Side-chain swaps in an antibody Fv modelled against a Microbacterium DUF5655 protein

The surface covered by the binder comprised two helical stretches and neighbouring loops of a DUF5655 domain-containing protein from an unclassified Microbacterium. It mixed charged side chains with small nonpolar patches. All structures and binding effects described here were computed, and none was measured experimentally.

Target sequence: MDQEPTVEQYLDGKSPEVVALYDRFIELAEGCGPFIYSVNKSAITIKGTRRGFAGVVPGDDHLRGYLDLTRAIGADPRIQRSAPYESRLFVNYFRVTSLDEMDDTFAQWLAEAYEVGRGAHLAGPKQR

Starting Fv: VH: QVQLVQSGPEVKKPGASVKVSCKASGYTFTYHPMSWVRQAPGQGLEWLGWINPIIGVPNYAQKFQGRVTMTTDTSTSTASMELRSLRSDDTAVYYCARYKSEKPRGTREWIRAGLDPWGQGTLVTVSS VL: DIQMTQSPVSLSASVGDRVTITCRASQSISKNLNWYQQKPGRAPKLLIYYASYLQTGGPSRFSGRGSETEFSLTISSLQPEDFATYYCQQDFDDTFTFGQGTKLEIK

Structure prediction before any mutation:
């Protein structure tokens, strides 16, 4: 039976530019703290100690993905849409085409998502 | 060239609080959690917690929950740790240490790569 | 919490000896195990990460191996500067537990 796909399989055939976008995303995620990969047919997903908090799918000329936050990210060209997800969360879908788009603001979004991965949304009031 | 420089030694009485600071240079401060570790005289290493600098959210070791506060100031690249209600057995050298990840040469995966570098340490003495 | 148990607690050896220090985890930690060297009066120094990767600039006589619950650090030919205390540390979960340390002394 099929096993989970690998990160290598997701990146196979992708341009150096797209691989660099993926590497930048993972670098920022590592900057949040320890996590594990949960790679599946839908995305390269990453999980904290309590749950998944983000996922990415390398495209031909972009990196798309999602971030699970306790809020919808406001208007920003990198955010394609946001939707309620589970009882306390919003999934925020993103698309980036350059390393410059993964700036300190993006890093903050990812760090907020990481706290969802640790289960902070279950413990009390959320910070913005 | 990556450096962590800590504040000087402290002498405190039981019941007081102490704040140790750690100034980082040579890397992007917000992309790496900062860990705090202590070592009592003649004893091993004991982890106190870490803090994600981009959002300022700490994760404390259970033993120190309620007595420790970790903060960051991203404008000065400085992490701080405050330990309250000091006891004589809190006498120790307190270290800050940067958590990092690596993408080893010839690989496609980022891996957890421990604590590097460490600050020089700050001796805190708690005595009557 | 994940407990890390080192053995031996202390060890005497001579320059040129082959030395092995072990570290056991109370549950599986995959390969998320780091080794640190600490000399008296100095901060610890990262030596091995992810069970077997030598930190940049580290001497090639140091090697690590293991996975899951059983890990070891080996020094292939002990040098005078290797007399120190060695700590293992897990980073599998979001707590960073250290072993008790192994003091390596000159015989």
């Amino acid at each position: 039976m099929d096993q989970e796909p690998t990160v290598e399989q997701y990146l196979d055939g992708k341009s150096p530019e797209v691989v660099a976008l993926y590497d930048r995303f993972i670098e920022l995620a590592e900057g949040c703290g320890p996590f594990i990969y949960s790679v599946n047919k839908s995305a390269i997903t990453i999980k904290g100690t309590r749950r998944g908090f983000a996922g990415v799918v390398p495209g031909d000329d972009h990196l798309r993905g999602y971030l699970d936050l306790t809020r919808a990210i406001g208007a920003d060209p990198r955010i394609q849409r946001s939707a309620p997800y589970e009882s306390r969360l919003f999934v925020n879908y993103f698309r980036v085409t350059s390393l410059d788009e993964m700036d300190d603001t993006f890093a903050q979004w990812l760090a907020e998502a990481y706290e969802v991965g640790r289960g902070a949304h279950l413990a009390g009031p959320k910070q913005r | 060239q990556v450096q962590l420089v800590q504040s000087g030694p402290e002498v405190k009485k039981p019941g007081a609080s102490v704040k140790v600071s750690c100034k980082a240079s040579g890397y992007t401060f917000t992309y790496h959690p900062m860990s705090w570790v202590r070592q009592a005289p003649g004893q091993g290493l004991e982890w106190l917690g870490w803090i994600n600098p981009i959002i300022g959210v700490p994760n404390y070791a259970q033993k120190f929950q309620g007595r420790v506060t970790m903060t960051t100031d991203t404008s000065t690249s400085t992490a701080s740790m405050e330990l309250r209600s000091l006891r004589s057995d809190d006498t120790a050298v307190y270290y800050c240490a940067r958590y990092k990840s690596e993408k080893p040469r010839g690989t496609r995966e980022w891996i957890r790569a421990g604590l590097d570098p460490w600050g020089q340490g700050t001796l805190v003495t708690v005595s009557s | 919490d994940i407990q890390m148990t080192q053995s031996p607690v202390s060890l005497s050896a001579s320059v040129g000896d082959r030395v092995t220090i072990t570290c056991r985890a109370s549950q599986s930690i995959s390969k998320n195990l780091n080794w640190y060297q600490q000399k008296p009066g100095r901060a610890p120094k990262l030596l091995i990460y992810y069970a077997s990767y030598l930190q940049t600039g580290g001497p090639s006589r140091f090697s690590g191996r293991g996975s899951e619950t059983e890990f070891s650090l080996t020094i292939s030919s002990l040098q005078p500067e290797d007399f120190a205390t060695y700590y293992c540390q897990q980073d599998f979960d979001d707590t960073f537990t250290f072993g008790q340390g192994t003091k390596l002394e000159i015989k």

Binder residues are marked HC (heavy chain) or LC (light chain), and unmarked residues belong to the target. Numbering is sequential along each chain and follows no antibody scheme. Each mutant was built on, and compared with, the current lead, which was initially the starting Fv.

Mutant 1. HC T30I replaced a CDR-H1 threonine that had no lasting contact with the target. The model indicated that the swap may make the binder more potent than the starting Fv, and the mutant became the current lead. HC Ile30 packed against Asp104, HC Tyr31 reached Ala107, and HC Trp110 hydrogen-bonded to the Asp23 backbone, while HC Trp50 lost Tyr114 and Arg118 and LC Asp94 lost Thr49. The larger nonpolar side chain probably helped seat CDR-H1 against the target.

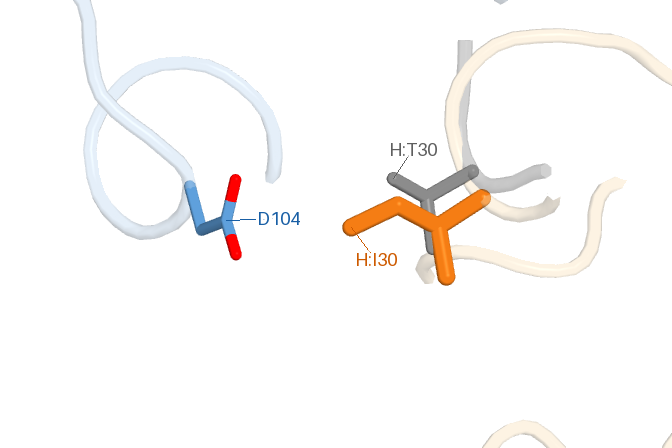
HC T30I beside Asp104, with the old side chain in gray, the new one in orange and target residues in blue. Dashes in these pictures mark polar contacts in a single prediction; the text goes by what most predictions agree on, which may be fewer bonds.

Mutant 2. HC Y31S replaced the CDR-H1 tyrosine that hydrogen-bonded to Arg24 and Asp104 and packed against Leu28 and Ala107. Predicted binding trailed that of the current lead by a wide margin. HC Ser31 only grazed Gly31, and HC Trp110 lost its contacts with Asp23 and Glu27, although some packing appeared elsewhere. Serine retained a hydroxyl but was presumably too short to reach the polar partners or cover the nonpolar patch.

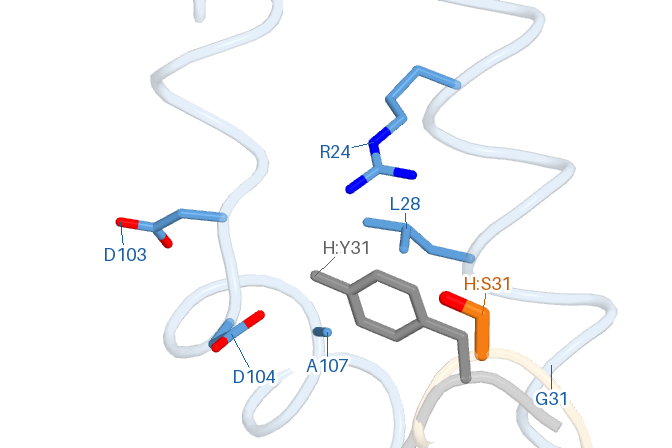
HC Y31S with Arg24, Leu28, Gly31, Asp104 and Ala107.

Mutant 3. HC R108F changed a CDR-H3 arginine that lay against Leu11. The computed effect on binding, judged against the current lead, was a reduction. HC Phe108 kept Leu11 and added Glu8, and HC Trp50 regained Tyr114, but the contacts of HC Ile30 with Asp104, HC Tyr31 with Ala107 and HC Trp110 with Asp23 disappeared. A flexible, positive side chain may have suited this acidic neighbourhood better than a rigid ring.

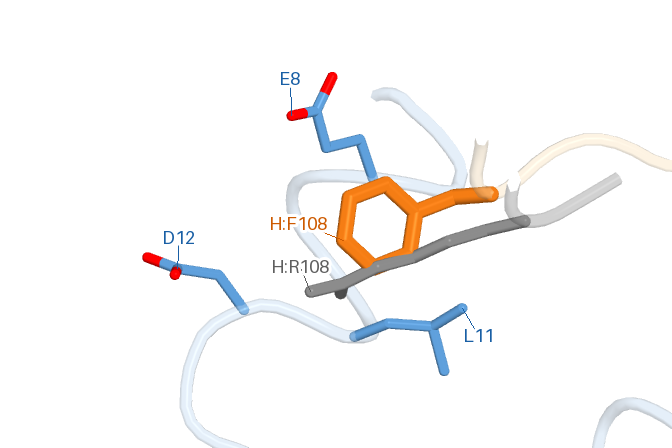
HC R108F with Glu8, Leu11 and Asp12.

Mutant 4. HC I54V shortened a CDR-H2 isoleucine that rested on Ala107 and Gln108. Binding after the swap was predicted to be much weaker. The complex could not be modelled reliably, so no new contacts were assigned. The missing carbon may have been needed for a close fit against the helix, though the size of the loss remained unexplained.

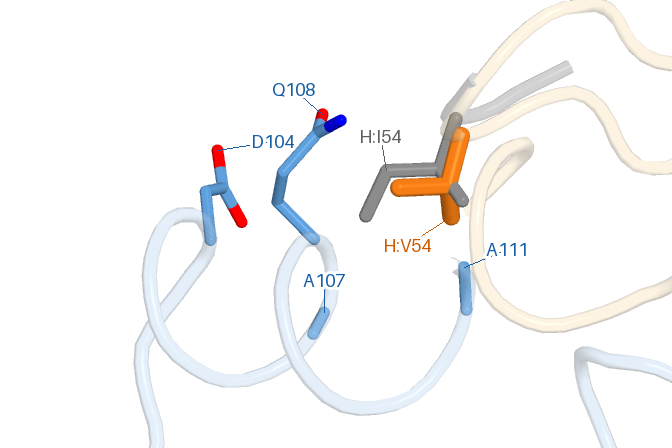
HC I54V with Asp104, Ala107, Gln108 and Ala111.

Mutant 5. HC Y31I put a branched aliphatic residue in place of the tyrosine that bridged Arg24, Leu28, Asp104 and Ala107. The prediction was that it may leave the binder far less potent than the current lead. No dependable binding arrangement emerged. Isoleucine offered neither a flat ring nor a hydroxyl, suggesting that hydrophobicity alone was insufficient here.

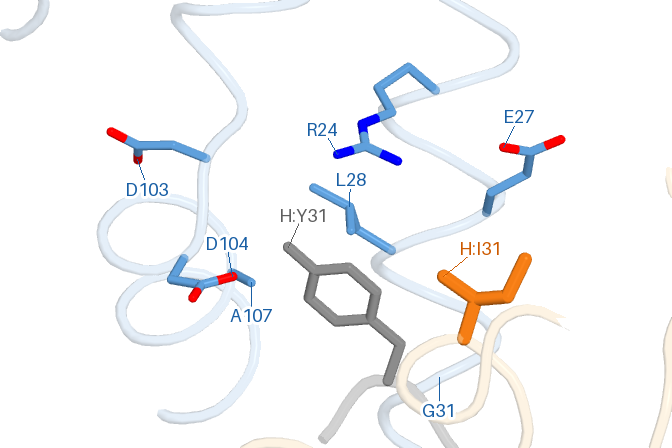
HC Y31I with Arg24, Leu28, Asp104 and Ala107.

Mutant 6. HC R112Y replaced a CDR-H3 arginine that packed on Pro34 and Phe35 and hydrogen-bonded to the Phe35 backbone. Modelled binding fell far behind that of the current lead. The placement of the Fv was too uncertain for contacts to be read. Tyrosine probably could not reproduce the way a long, flexible arginine donates hydrogen bonds to an exposed backbone.

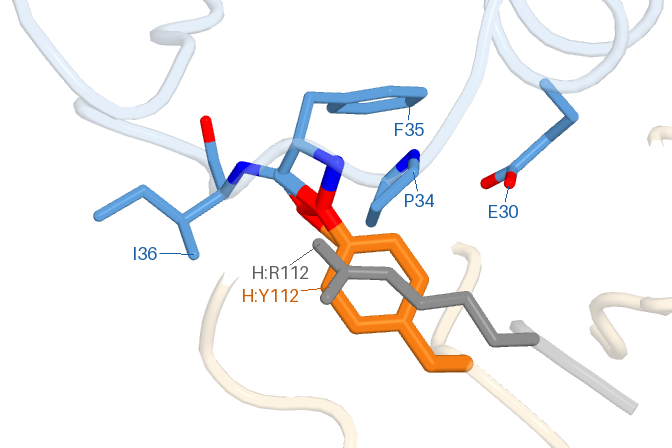
HC R112Y with Glu30, Pro34, Phe35 and Ile36.

Mutant 7. HC N59T/LC F96Y altered a CDR-H2 asparagine that packed against and hydrogen-bonded to Arg118, and a CDR-L3 phenylalanine that lay on Pro34. The predicted effect, relative to the current lead, was a large reduction in binding. The model settled on no trustworthy complex. Threonine may have fallen short of Arg118, or the added tyrosine hydroxyl may have fitted poorly near Pro34, but the two swaps were not separated.

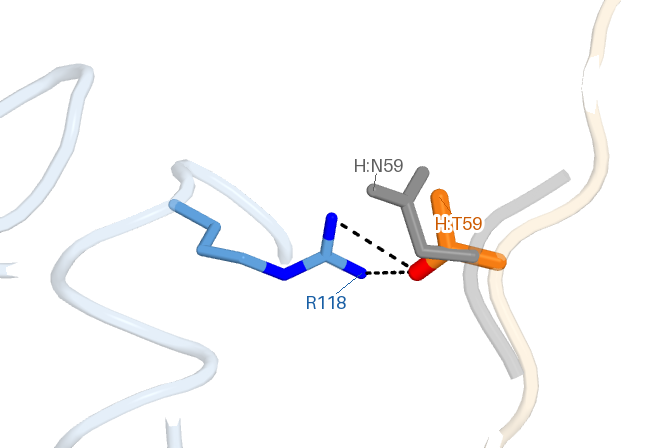
HC N59T with Arg118.

Mutant 8. HC Y31G removed the side chain that contacted Arg24, Leu28, Asp104 and Ala107. Computed binding was much weaker afterwards. The Fv could not be positioned with confidence. Glycine left nothing to span the two helices and may also have loosened CDR-H1.

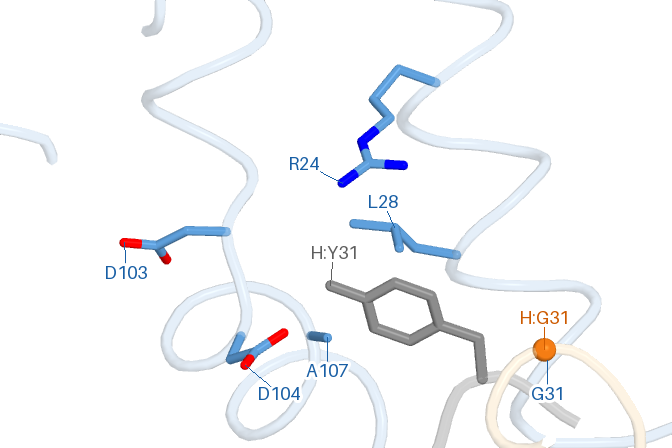
HC Y31G with Arg24, Leu28, Asp104 and Ala107.

Mutant 9. HC I111V/LC D93S changed a CDR-H3 isoleucine without a persistent target contact and a CDR-L3 aspartate that brushed Pro34 and Thr49. According to the model, the pair may render the binder more potent than the current lead, and both swaps were carried forward. HC Val111 lightly touched Glu30, LC Ser93 lightly touched Pro34, and HC Ile55 lost its packing on Glu115. These marginal contacts did not explain the gain. Removing a negative charge near an acidic target could have helped, but neither swap was tested alone.

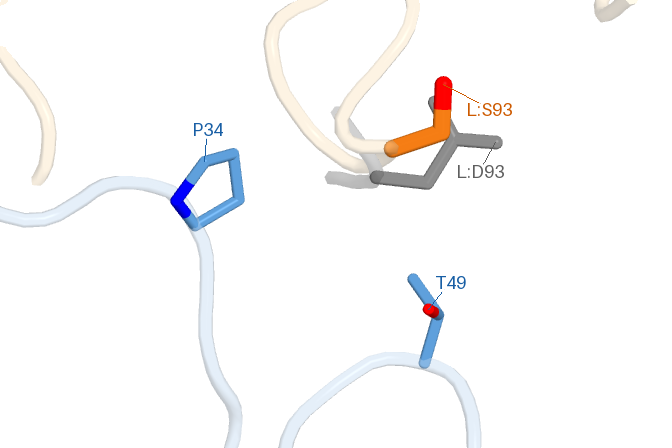
LC D93S with Pro34 and Thr49.

Mutant 10. HC Y31G was introduced into the updated lead, in which the tyrosine still hydrogen-bonded to Arg24 and Asp104 and packed on Leu28 and Ala107. Predicted binding lagged far behind that of the current lead. As with mutant 8, no reliable complex was obtained. The swaps in CDR-H3 and CDR-L3 apparently had not eased the dependence on this side chain.

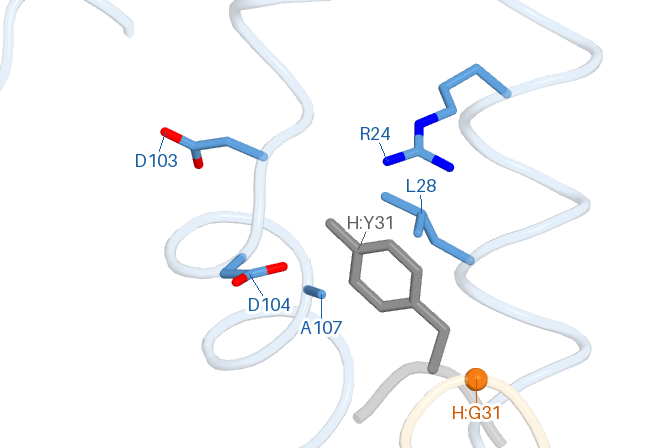
HC Y31G in the updated lead, with Arg24, Leu28, Asp104 and Ala107.

Mutant 11. HC Y31L/R112W replaced both the tyrosine spanning the two helices and the arginine that lay along Pro34 and Phe35 and bonded to the Phe35 backbone. Judged against the current lead, the modelled effect was a steep reduction in binding. The docking was too uncertain to describe. Leucine lacked the hydroxyl and tryptophan lacked the guanidinium group. Other swaps at each position had fared poorly alone, so either change could have been responsible.

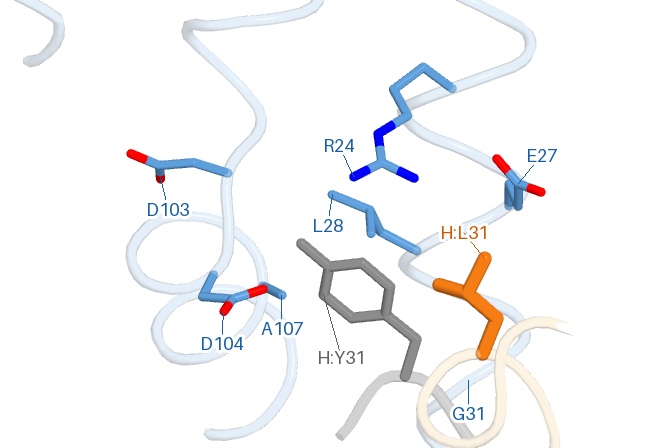
HC Y31L with Arg24, Leu28, Asp104 and Ala107.

Mutant 12. HC P33I replaced a CDR-H1 proline that packed against Gly31 and Cys32. Binding after the swap was predicted to be much stronger, and this mutant became the current lead. HC Ile33 kept the packing on Cys32 and formed a backbone-to-backbone hydrogen bond with Gly31. LC Asp94 also gained a hydrogen bond to Thr49, while HC Arg112 lost its packing on Phe35. Proline has no backbone NH, so the swap probably supplied a donor for the Gly31 carbonyl at the end of the helix while preserving nonpolar contact.

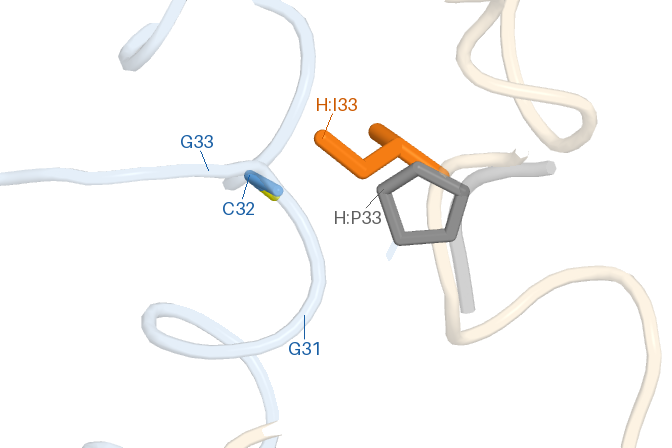
HC P33I with Gly31, Cys32 and Gly33.

Mutant 13. HC P58I/W110N changed a CDR-H2 proline that just reached Arg118 and a CDR-H3 tryptophan that covered Ile26, Glu27 and Glu30. The calculation suggested that the pair may make the binder far less potent than the current lead. HC Ile58 remained at the margin of Arg118, and HC Asn110 only skimmed Ile26, Glu30 and Tyr37. HC Asn59 lost its hydrogen bond to Arg118 amid other shifts in packing. Loss of the broad indole surface was a plausible cause, but removing the proline could also have disturbed CDR-H2.

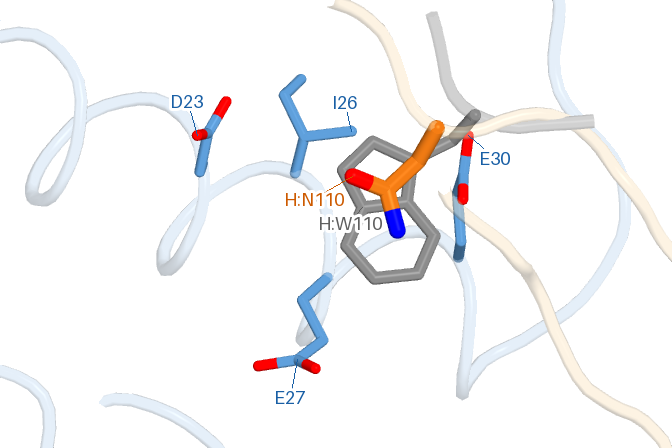
HC W110N with Asp23, Ile26, Glu27 and Glu30.

Mutant 14. HC Y31M/Y99Q replaced the CDR-H1 tyrosine contacting Arg24, Leu28, Asp104 and Ala107 and a CDR-H3 tyrosine that lay on Gly33. Computed binding fell well short of that of the current lead. HC Met31 retained the packing on Leu28 and Ala107 but neither hydrogen bond, and HC Gln99 made no stable contact. New interactions elsewhere, including a salt bridge from HC Arg112 to Glu30, did not compensate. The result was consistent with a need for polar contacts at HC position 31, although losing the ring over Gly33 may have contributed too.

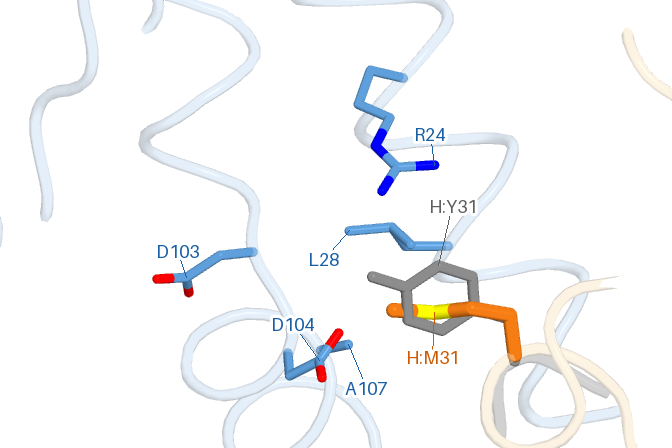
HC Y31M with Arg24, Leu28, Asp104 and Ala107.

The best design overall was mutant 12, which carried HC T30I/P33I/I111V and LC D93S. It was predicted to bind far better than the starting Fv, and its interface was modelled with confidence.

Final Fv: VH: QVQLVQSGPEVKKPGASVKVSCKASGYTFIYHIMSWVRQAPGQGLEWLGWINPIIGVPNYAQKFQGRVTMTTDTSTSTASMELRSLRSDDTAVYYCARYKSEKPRGTREWVRAGLDPWGQGTLVTVSS VL: DIQMTQSPVSLSASVGDRVTITCRASQSISKNLNWYQQKPGRAPKLLIYYASYLQTGGPSRFSGRGSETEFSLTISSLQPEDFATYYCQQDFSDTFTFGQGTKLEIK

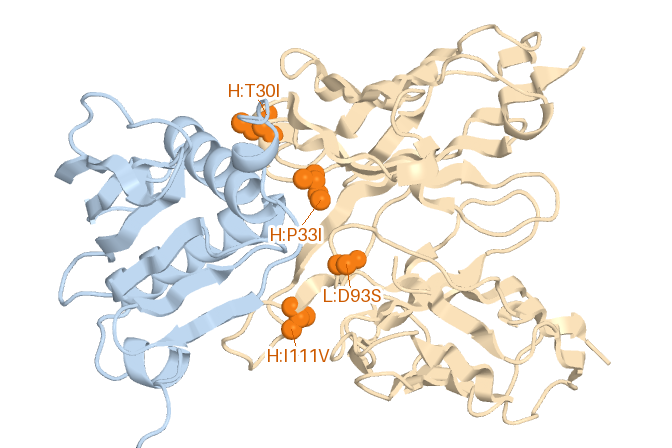
The final complex, with the target in pale blue, the binder in pale orange and side chains that differ from the start as orange spheres.

Taken together, the predictions favored a CDR-H1 that fitted closely against both helices. This meant isoleucine at HC 30 against Asp104, tyrosine at HC 31 to combine packing on Leu28 and Ala107 with hydrogen bonds to Arg24 and Asp104, and isoleucine at HC 33, with a backbone NH available to Gly31. They also favored keeping HC Ile54 against Ala107 and Gln108, HC Arg112 at the Phe35 backbone, and HC Arg108 near Leu11.

Evidence from paired swaps was less direct. It supported the aromatic rings of HC Trp110 over Ile26, Glu27 and Glu30, HC Tyr99 over Gly33 and LC Phe96 over Pro34, together with HC Asn59 at Arg118 and the combination of HC Val111 with LC Ser93. Salt bridges from HC Lys103 to Asp23 and from LC Asp94 to Arg118 were present but untested. The predictions argued against small or purely nonpolar replacements for HC Tyr31, proline at HC 33, shortening HC Ile54, and aromatic substitutes for HC Arg108 or HC Arg112.